Changing a helical minibinder against a Streptomyces WXG100 protein

The starting design was a 93-residue minibinder that laid its first and third helices against a mostly helical target, a WXG100 family type VII secretion target protein from Streptomyces.

Target sequence: MADPELQELSKRATQLRSLADHIDGLADSPHKYATTTMKKWAGPHADHTRGELKKWQTKCHDVAEELRKEARECDKTVKEAKKP

Starting binder: MSKKLKKFFKKIDKLYNEIKKISGDPSKNKKKLKRALKKARKLIDESDKLRKEIYDQFGDNSSLVRALSLISSYVEFFKMMIEAIKAYYLNIQ

Predicted starting complex, target first:
Amino acid sequence: MADPELQELSKRATQLRSLADHIDGLADSPHKYATTTMKKWAGPHADHTRGELKKWQTKCHDVAEELRKEARECDKTVKEAKKP
Amino acid sequence: MSKKLKKFFKKIDKLYNEIKKISGDPSKNKKKLKRALKKARKLIDESDKLRKEIYDQFGDNSSLVRALSLISSYVEFFKMMIEAIKAYYLNIQ
């Protein structure tokens, strides 16, 4: 693999990790809202909203880990290409 | 990440903080609640444009497409938060 292609792959790994971190950050704020701001809220709308925010947090964390896995694959390819 | 996507994340964080602040005294912030909903609708449009751009360019990257779909659906949670405020504090169901 040519050196410019390896540089792009390394850049892609960095970009994937940055996106994963942002996705995790997106998940944390709504979860915090559900467990703090909404803590004393009662009724079916509040119950439903807390449940959906928790489900969404789980999905976000799962996708963030998939993105990090892709970043690790990029790094592995760059590392293997540099071996003698 | 693109400069455009980083700016979009900043707008999301700003709107979340606005909704959280409204939750502290919703009856005094009805105008701000309407404005927050309008901002959420604009963010839906913006997220759809970003998702489409990346899909058009990288359509085979399922993890990236899924990530952008989650970002787009975040605005639905703004709507859900607003509806919960209405139901709990403003007695509008």
């Amino acid at each position: 693999m040519a050196d410019p292609e390896l540089q792009e792959l390394s850049k892609r790994a960095t970009q994937l990790r940055s996106l994963a971190d942002h996705i995790d950050g997106l998940a944390d704020s709504p979860h915090k809202y559900a467990t703090t701001t909404m803590k004393k809220w009662a009724g079916p709308h509040a119950d439903h909203t807390r449940g959906e925010l928790k489900k969404w947090q789980t999905k976000c964390h799962d996708v963030a880990e998939e993105l990090r896995k892709e970043a690790r694959e990029c790094d592995k390819t760059v590392k293997e290409a540099k071996k003698p | 990440m693109s400069k455009k996507l980083k700016k979009f994340f900043k707008k999301i964080d700003k709107l979340y903080n606005e909704i959280k602040k409204i939750s502290g005294d919703p009856s005094k912030n009805k105008k701000k609640l309407k404005r927050a909903l309008k901002k959420a609708r604009k963010l839906i449009d913006e997220s759809d444009k970003l998702r489409k751009e990346i899909y058009d360019q990288f359509g085979d990257n399922s993890s990236l497409v899924r990530a952008l779909s989650l970002i787009s659906s975040y605005v639905e949670f703004f709507k859900m938060m607003i509806e919960a405020i209405k139901a709990y504090y403003l007695n509008i169901q």

All structures and outcomes here were computed from models of the interface, and none was measured.

On binder helix 1, Phe9 rested against target Leu19, His22 and Leu26, and Tyr16 against target Ser29 and Tyr33. Binder helix 3 ran from target Glu70 at one end, past Trp56, to Trp41 and His45 at the other.

1. The first candidate combined Ser62Pro, Ser63Ala, Ser73Gly and Phe77Asn on helix 3. Ser62 had no stable contact, Ser63 hydrogen-bonded to target Glu70, Ser73 did so to target Trp56, and Phe77 lay against target Glu52, Leu53 and Trp56. Together the changes greatly improved predicted binding and were carried forward. Pro62 still had no partner, Ala63 touched target Glu66 and Glu70, Gly73 grazed target Trp56, and Asn77 kept target Leu53 and Trp56. Smaller side chains may have let the helix settle better, though no single change can be credited.

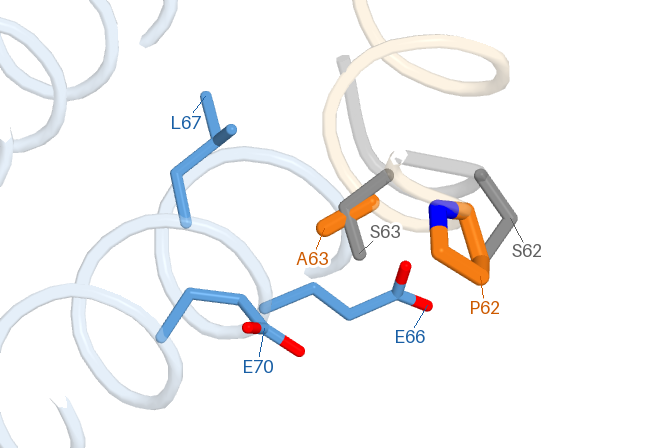
Ser63Ala and Ser62Pro near target Glu66, Leu67 and Glu70, with old side chains gray, new ones orange and target residues blue. In every panel, a dashed line is a polar contact in that particular model; some don't hold up in repeat predictions, and the text doesn't count them.

2. Met81Trp replaced a helix 3 side chain touching target Tyr33 and Leu53. Carrying it, the binder was predicted to be far weaker than the best design so far. The complex could not be modelled reliably, perhaps because the rigid indole would not fit where flexible methionine had.

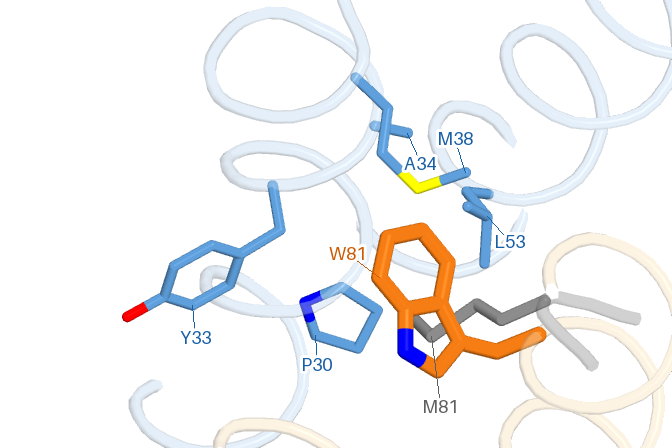
Met81Trp among target Pro30, Tyr33, Met38 and Leu53.

3. Next came Leu5Met, Tyr16Met, Phe58Lys and Leu70Arg. Leu5 had touched target Leu19, Tyr16 target Ser29 and Tyr33, and Phe58, on helix 2, target Arg12 and Gln15. Leu70 sat among target Ile23, Trp56, Lys59, Cys60 and Val63. This candidate was expected to bind much worse. Its placement was uncertain, and putting arginine into a largely nonpolar patch beside a lysine was one plausible cause.

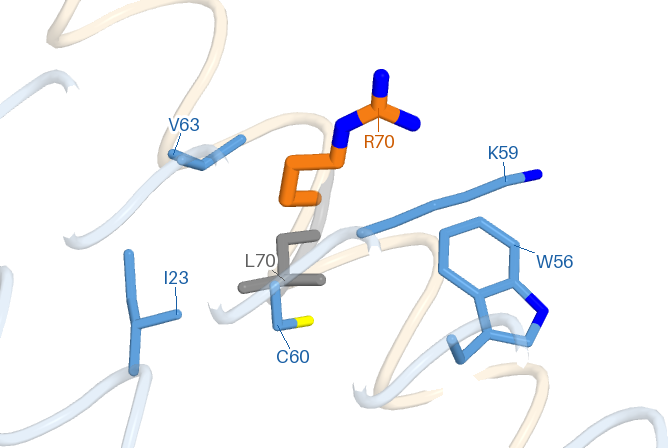
Leu70Arg with target Ile23, Trp56, Lys59, Cys60 and Val63.

4. Phe9Asp, Ala67Trp, Tyr74Val and Tyr88Trp went in together. Phe9 had covered target Leu19, His22 and Leu26, Ala67 met target Leu67, Tyr74 met target Leu26, Pro30 and Trp56, and Tyr88 met target Trp41 and Ala42. In silico, affinity declined sharply. No dependable arrangement emerged. Removing aromatic cover from target Leu26 could have been responsible, as could crowding at binder position 67.

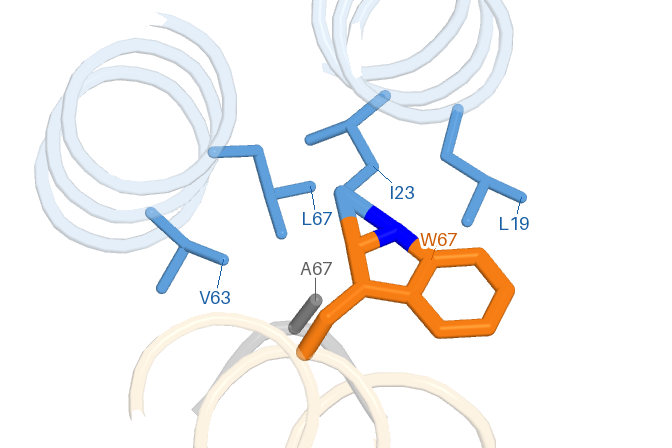
Ala67Trp with target Leu19, Ile23, Val63 and Leu67.

5. This candidate carried Phe58Tyr, Arg66Phe, Met80Leu and Tyr88Glu. Phe58 had touched target Arg12 and Gln15, Arg66 formed a salt bridge with target Glu66, Met80 met target Thr49 and Glu52, and Tyr88 met target Trp41 and Ala42. Here the changes lowered computed binding substantially. Tyr58 only brushed target Gln15, Phe66 lay on target Val63, Leu80 kept target Glu52, and Glu88 kept target Trp41. The lost salt bridge and thinner packing may both have mattered.

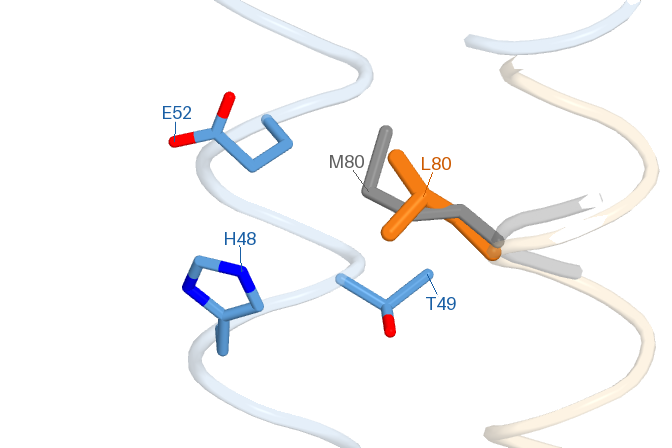
Met80Leu beside target His48, Thr49 and Glu52.

6. Met81Gln altered the residue lying against target Tyr33 and Leu53. Predicted affinity was far down on the best design so far, and the binder could not be placed with confidence. Glutamine is close to methionine in size but polar, which suggests that this site needs nonpolar character as well as fit.

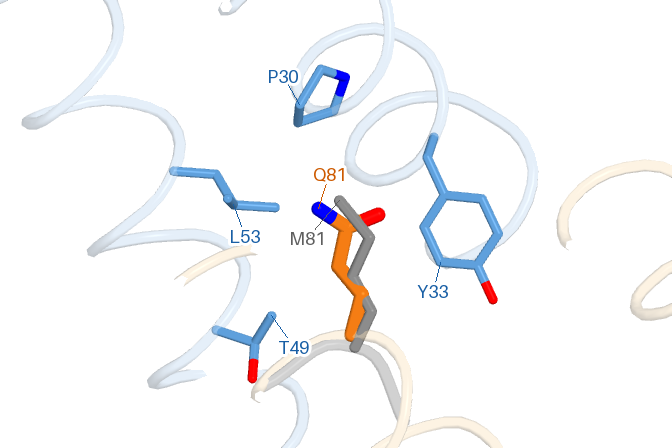
Met81Gln among target Pro30, Tyr33, Thr49 and Leu53.

7. Ile12Leu moved a branch point on a helix 1 side chain that had grazed target Leu26. The effect was to reduce predicted binding. Leu12 made fuller contact with that leucine, but binder Leu70 lost target Ile23 and binder Ala84 lost target Thr49. The local gain may have shifted how helix 3 sat.

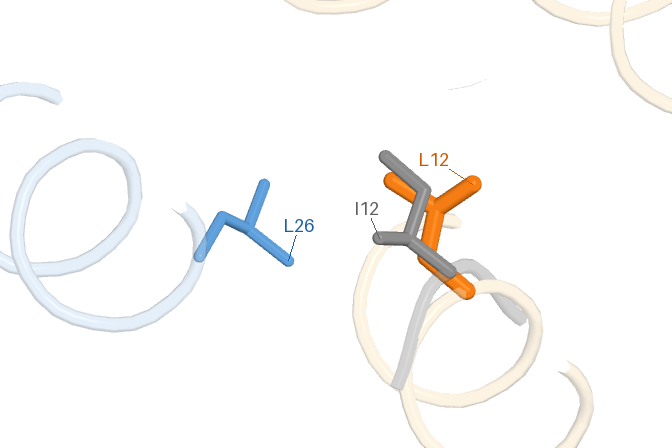
Ile12Leu next to target Leu26.

8. Met1Phe, Tyr16Arg, Ala87Met and Gln93Leu spanned the chain. Met1 had skimmed target Gln15, Tyr16 bonded to the backbone of target Ser29 and leaned on target Tyr33, Ala87 touched target His45, and Gln93 had no regular partner. With these, the binder was expected to be much weaker. There was no reliable structure to explain why, although losing the tyrosine ring was a reasonable suspect.

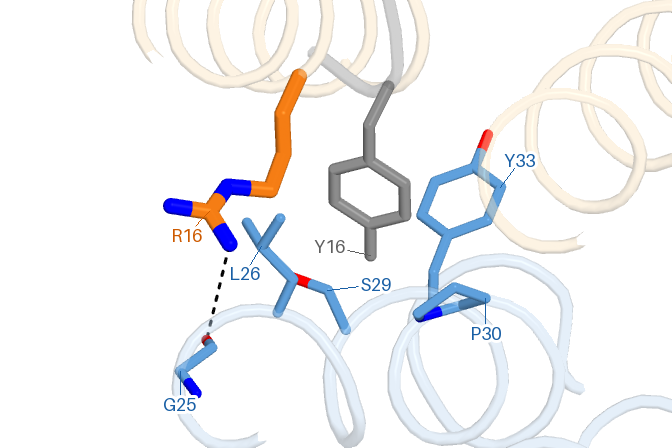
Tyr16Arg with target Gly25, Leu26, Ser29, Pro30 and Tyr33.

9. The next set was Phe58Glu, Leu70Met, Met81Ile and Gln93Leu. Phe58 had met target Arg12 and Gln15, Leu70 the patch around target Ile23 and Trp56, and Met81 target Tyr33 and Leu53, while Gln93 was free. In the model, this candidate bound far worse. Glu58 gained a salt bridge to target Arg12, Met70 lost target Ile23, Ile81 kept methionine's partners, and Leu93 brushed target His45. The new charge pair apparently could not offset altered nonpolar packing.

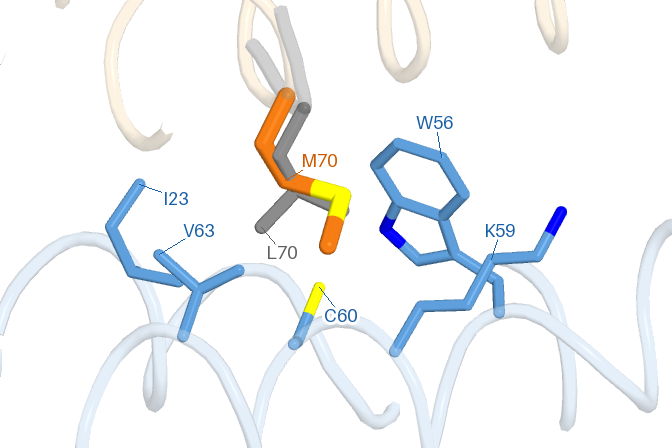
Leu70Met with target Ile23, Trp56, Lys59, Cys60 and Val63.

10. Ser23Thr added a methyl group to a helix 1 residue that touched and hydrogen-bonded to target Tyr33. Computed affinity fell far below that of the best design so far. The modelled placement was unreliable, so the cause was unclear, but there may have been no room for a branched side chain.

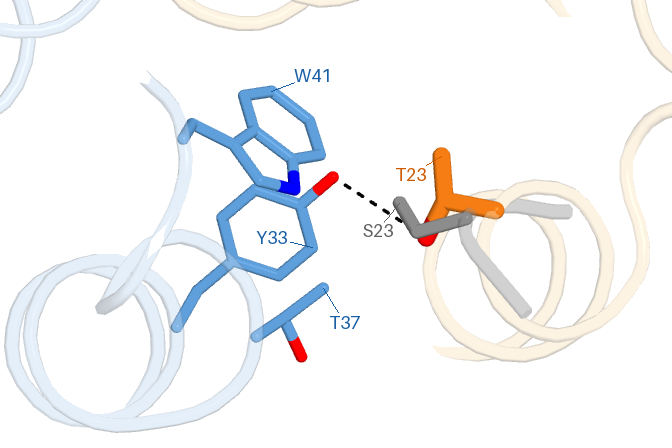
Ser23Thr near target Tyr33, Thr37 and Trp41.

11. Asn61Ser shortened a residue in the loop before helix 3 that had only just reached target Glu70. Here the change raised predicted binding greatly and was carried forward. Ser61 hydrogen-bonded to that glutamate. Farther along, binder Tyr74 gained a hydrogen bond to the backbone of target Leu26, and binder Asn77 gained one to target Trp56. Anchoring the loop probably helped seat the whole helix.

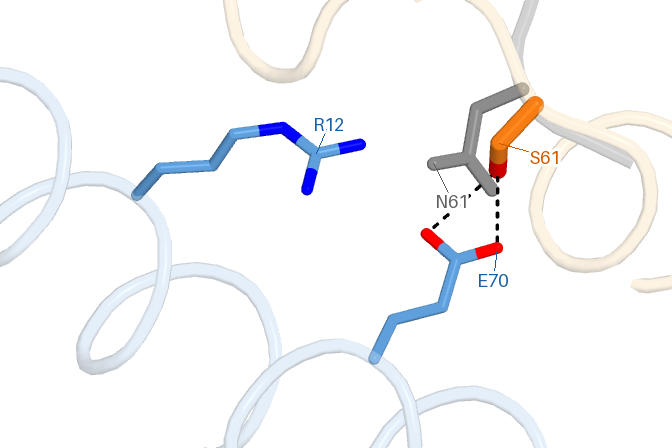
Asn61Ser with target Arg12 and Glu70.

12. Ser61Asp, Leu64Ile, Met80Trp and Ala84Leu followed. Ser61 had bonded to target Glu70, and Leu64 lightly touched target Arg12, Leu16, Leu19 and Leu67. Met80 lay on target Thr49, Glu52 and Leu53, and Ala84 on target Trp41 and Thr49. Expected affinity was heavily down on the best design so far. Asp61 put a negative charge beside target Glu70, Ile64 remained peripheral, Trp80 had no lasting contact, and Leu84 added target Met38 and His45. Repulsion and the lost methionine packing were likely contributors.

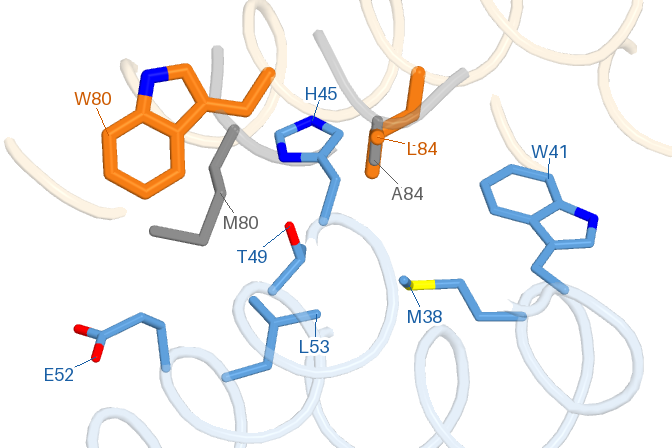
Ala84Leu and Met80Trp with target Met38, Trp41, His45, Thr49, Glu52 and Leu53.

13. This candidate combined Tyr16Ala, Leu70Ser, Tyr74Asp and Met80Gln. The old residues had covered the patches around target Tyr33, Val63, Leu26 and Leu53, respectively. What the set did to predicted binding was cut it severely. No trustworthy complex resulted, probably because so much nonpolar surface had been removed or made polar.

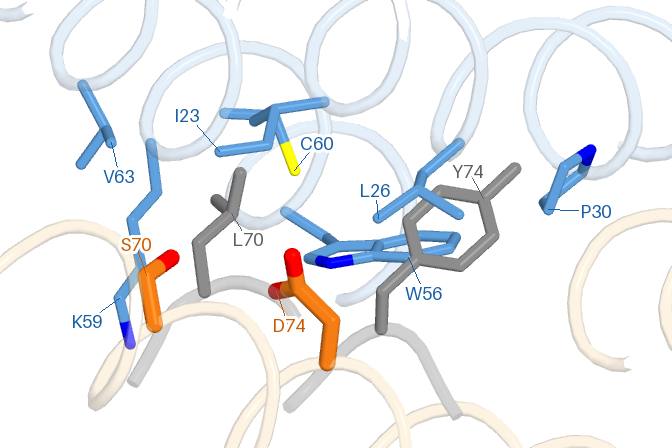
Tyr74Asp and Leu70Ser with target Ile23, Leu26, Pro30, Trp56, Cys60 and Val63.

14. Phe9Leu, Lys20Gly, Asp60Glu and Gly73Arg were tried together. Phe9 had lain on target Leu19, His22 and Leu26, Lys20 skimmed target Tyr33 and Thr37, Asp60 had no stable partner, and Gly73 grazed target Trp56. Carrying these, the binder was modelled as far weaker. Leu9 lost target Leu19, Gly20 only brushed target Tyr33, and Glu60 stayed free. Arg73 lay on target Trp56 and paired with target Glu52, but was near target Lys59. That repulsion and the reduced packing may have outweighed the salt bridge.

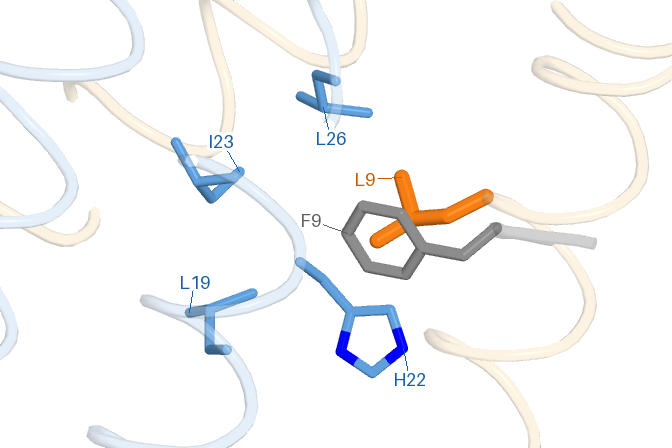
Phe9Leu with target Leu19, His22, Ile23 and Leu26.

15. Another candidate carried Tyr16Arg, Lys20Arg, Tyr74Phe and Ala84Thr. Tyr16 and Tyr74 had bonded to the target backbone at Ser29 and Leu26, Lys20 skimmed target Tyr33 and Thr37, and Ala84 met target Trp41 and Thr49. It was predicted to bind much worse. Arg16 bonded to the backbone of target Gly25 but lost target Tyr33, Arg20 had no regular contact, and Thr84 traded target Thr49 for His45. Phe74, lacking the hydroxyl, lost its hydrogen bond and target Cys60. Either tyrosine could have mattered, but neither was tested alone.

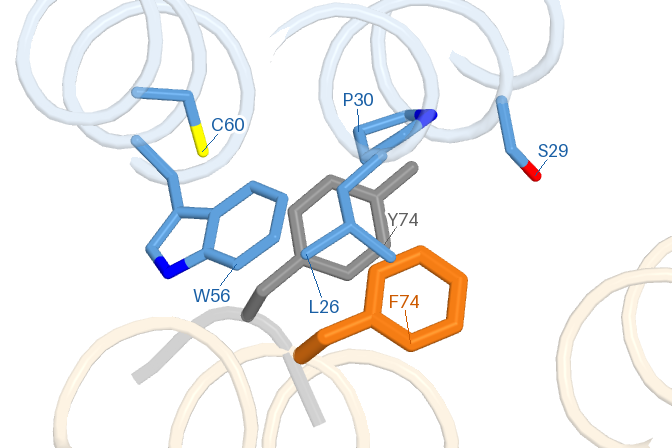
Tyr74Phe with target Leu26, Ser29, Pro30, Trp56 and Cys60.

16. Ala84Arg replaced the methyl group facing target Trp41 and Thr49. In silico, affinity dropped steeply relative to the best design so far. The binder's position became uncertain, plausibly because a long, charged side chain did not suit that close approach.

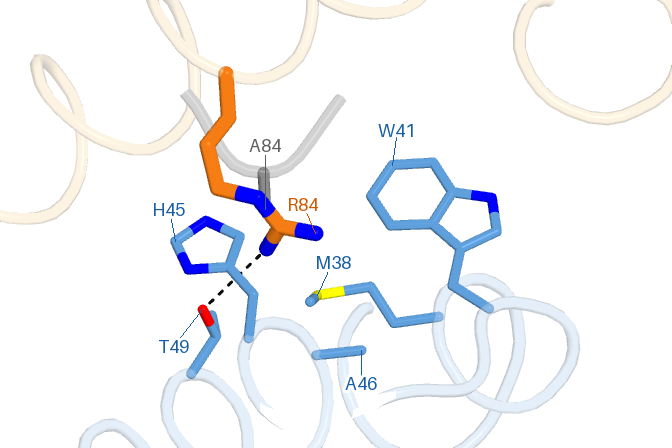
Ala84Arg among target Met38, Trp41, His45 and Thr49.

The best design overall was candidate 11, carrying Asn61Ser, Ser62Pro, Ser63Ala, Ser73Gly and Phe77Asn. It had a confidently modelled interface and was predicted to bind far better than the start.

Final binder: MSKKLKKFFKKIDKLYNEIKKISGDPSKNKKKLKRALKKARKLIDESDKLRKEIYDQFGDSPALVRALSLISGYVENFKMMIEAIKAYYLNIQ

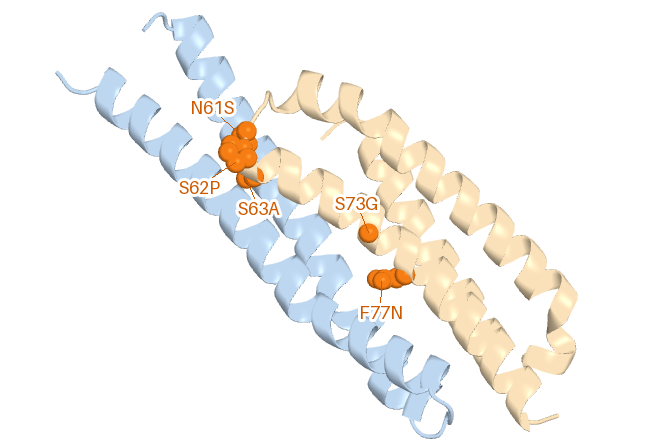
The whole final complex, with the target pale blue, the binder pale orange and side chains that differ from the start as orange spheres.

The predictions favored a nonpolar and aromatic binder face: Phe9 over target Leu19 and Leu26, Leu70 between target Ile23 and Val63, and flexible Met80 and Met81 around target Leu53. Binder Tyr16 and Tyr74 combined ring packing with hydrogen bonds to the target backbone. Of these positions, only 81 was tested alone, and both tryptophan and glutamine fared poorly there.

They also favored small binder residues where the chains came close: Ser61 bonding to target Glu70, Ser23 against target Tyr33 and Ala84 against target Trp41, with Pro62, Ala63, Gly73 and Asn77 supported as a group. They argued against enlarging those small residues, putting charge into the nonpolar face or beside a like charge, and giving up established packing for a new salt bridge.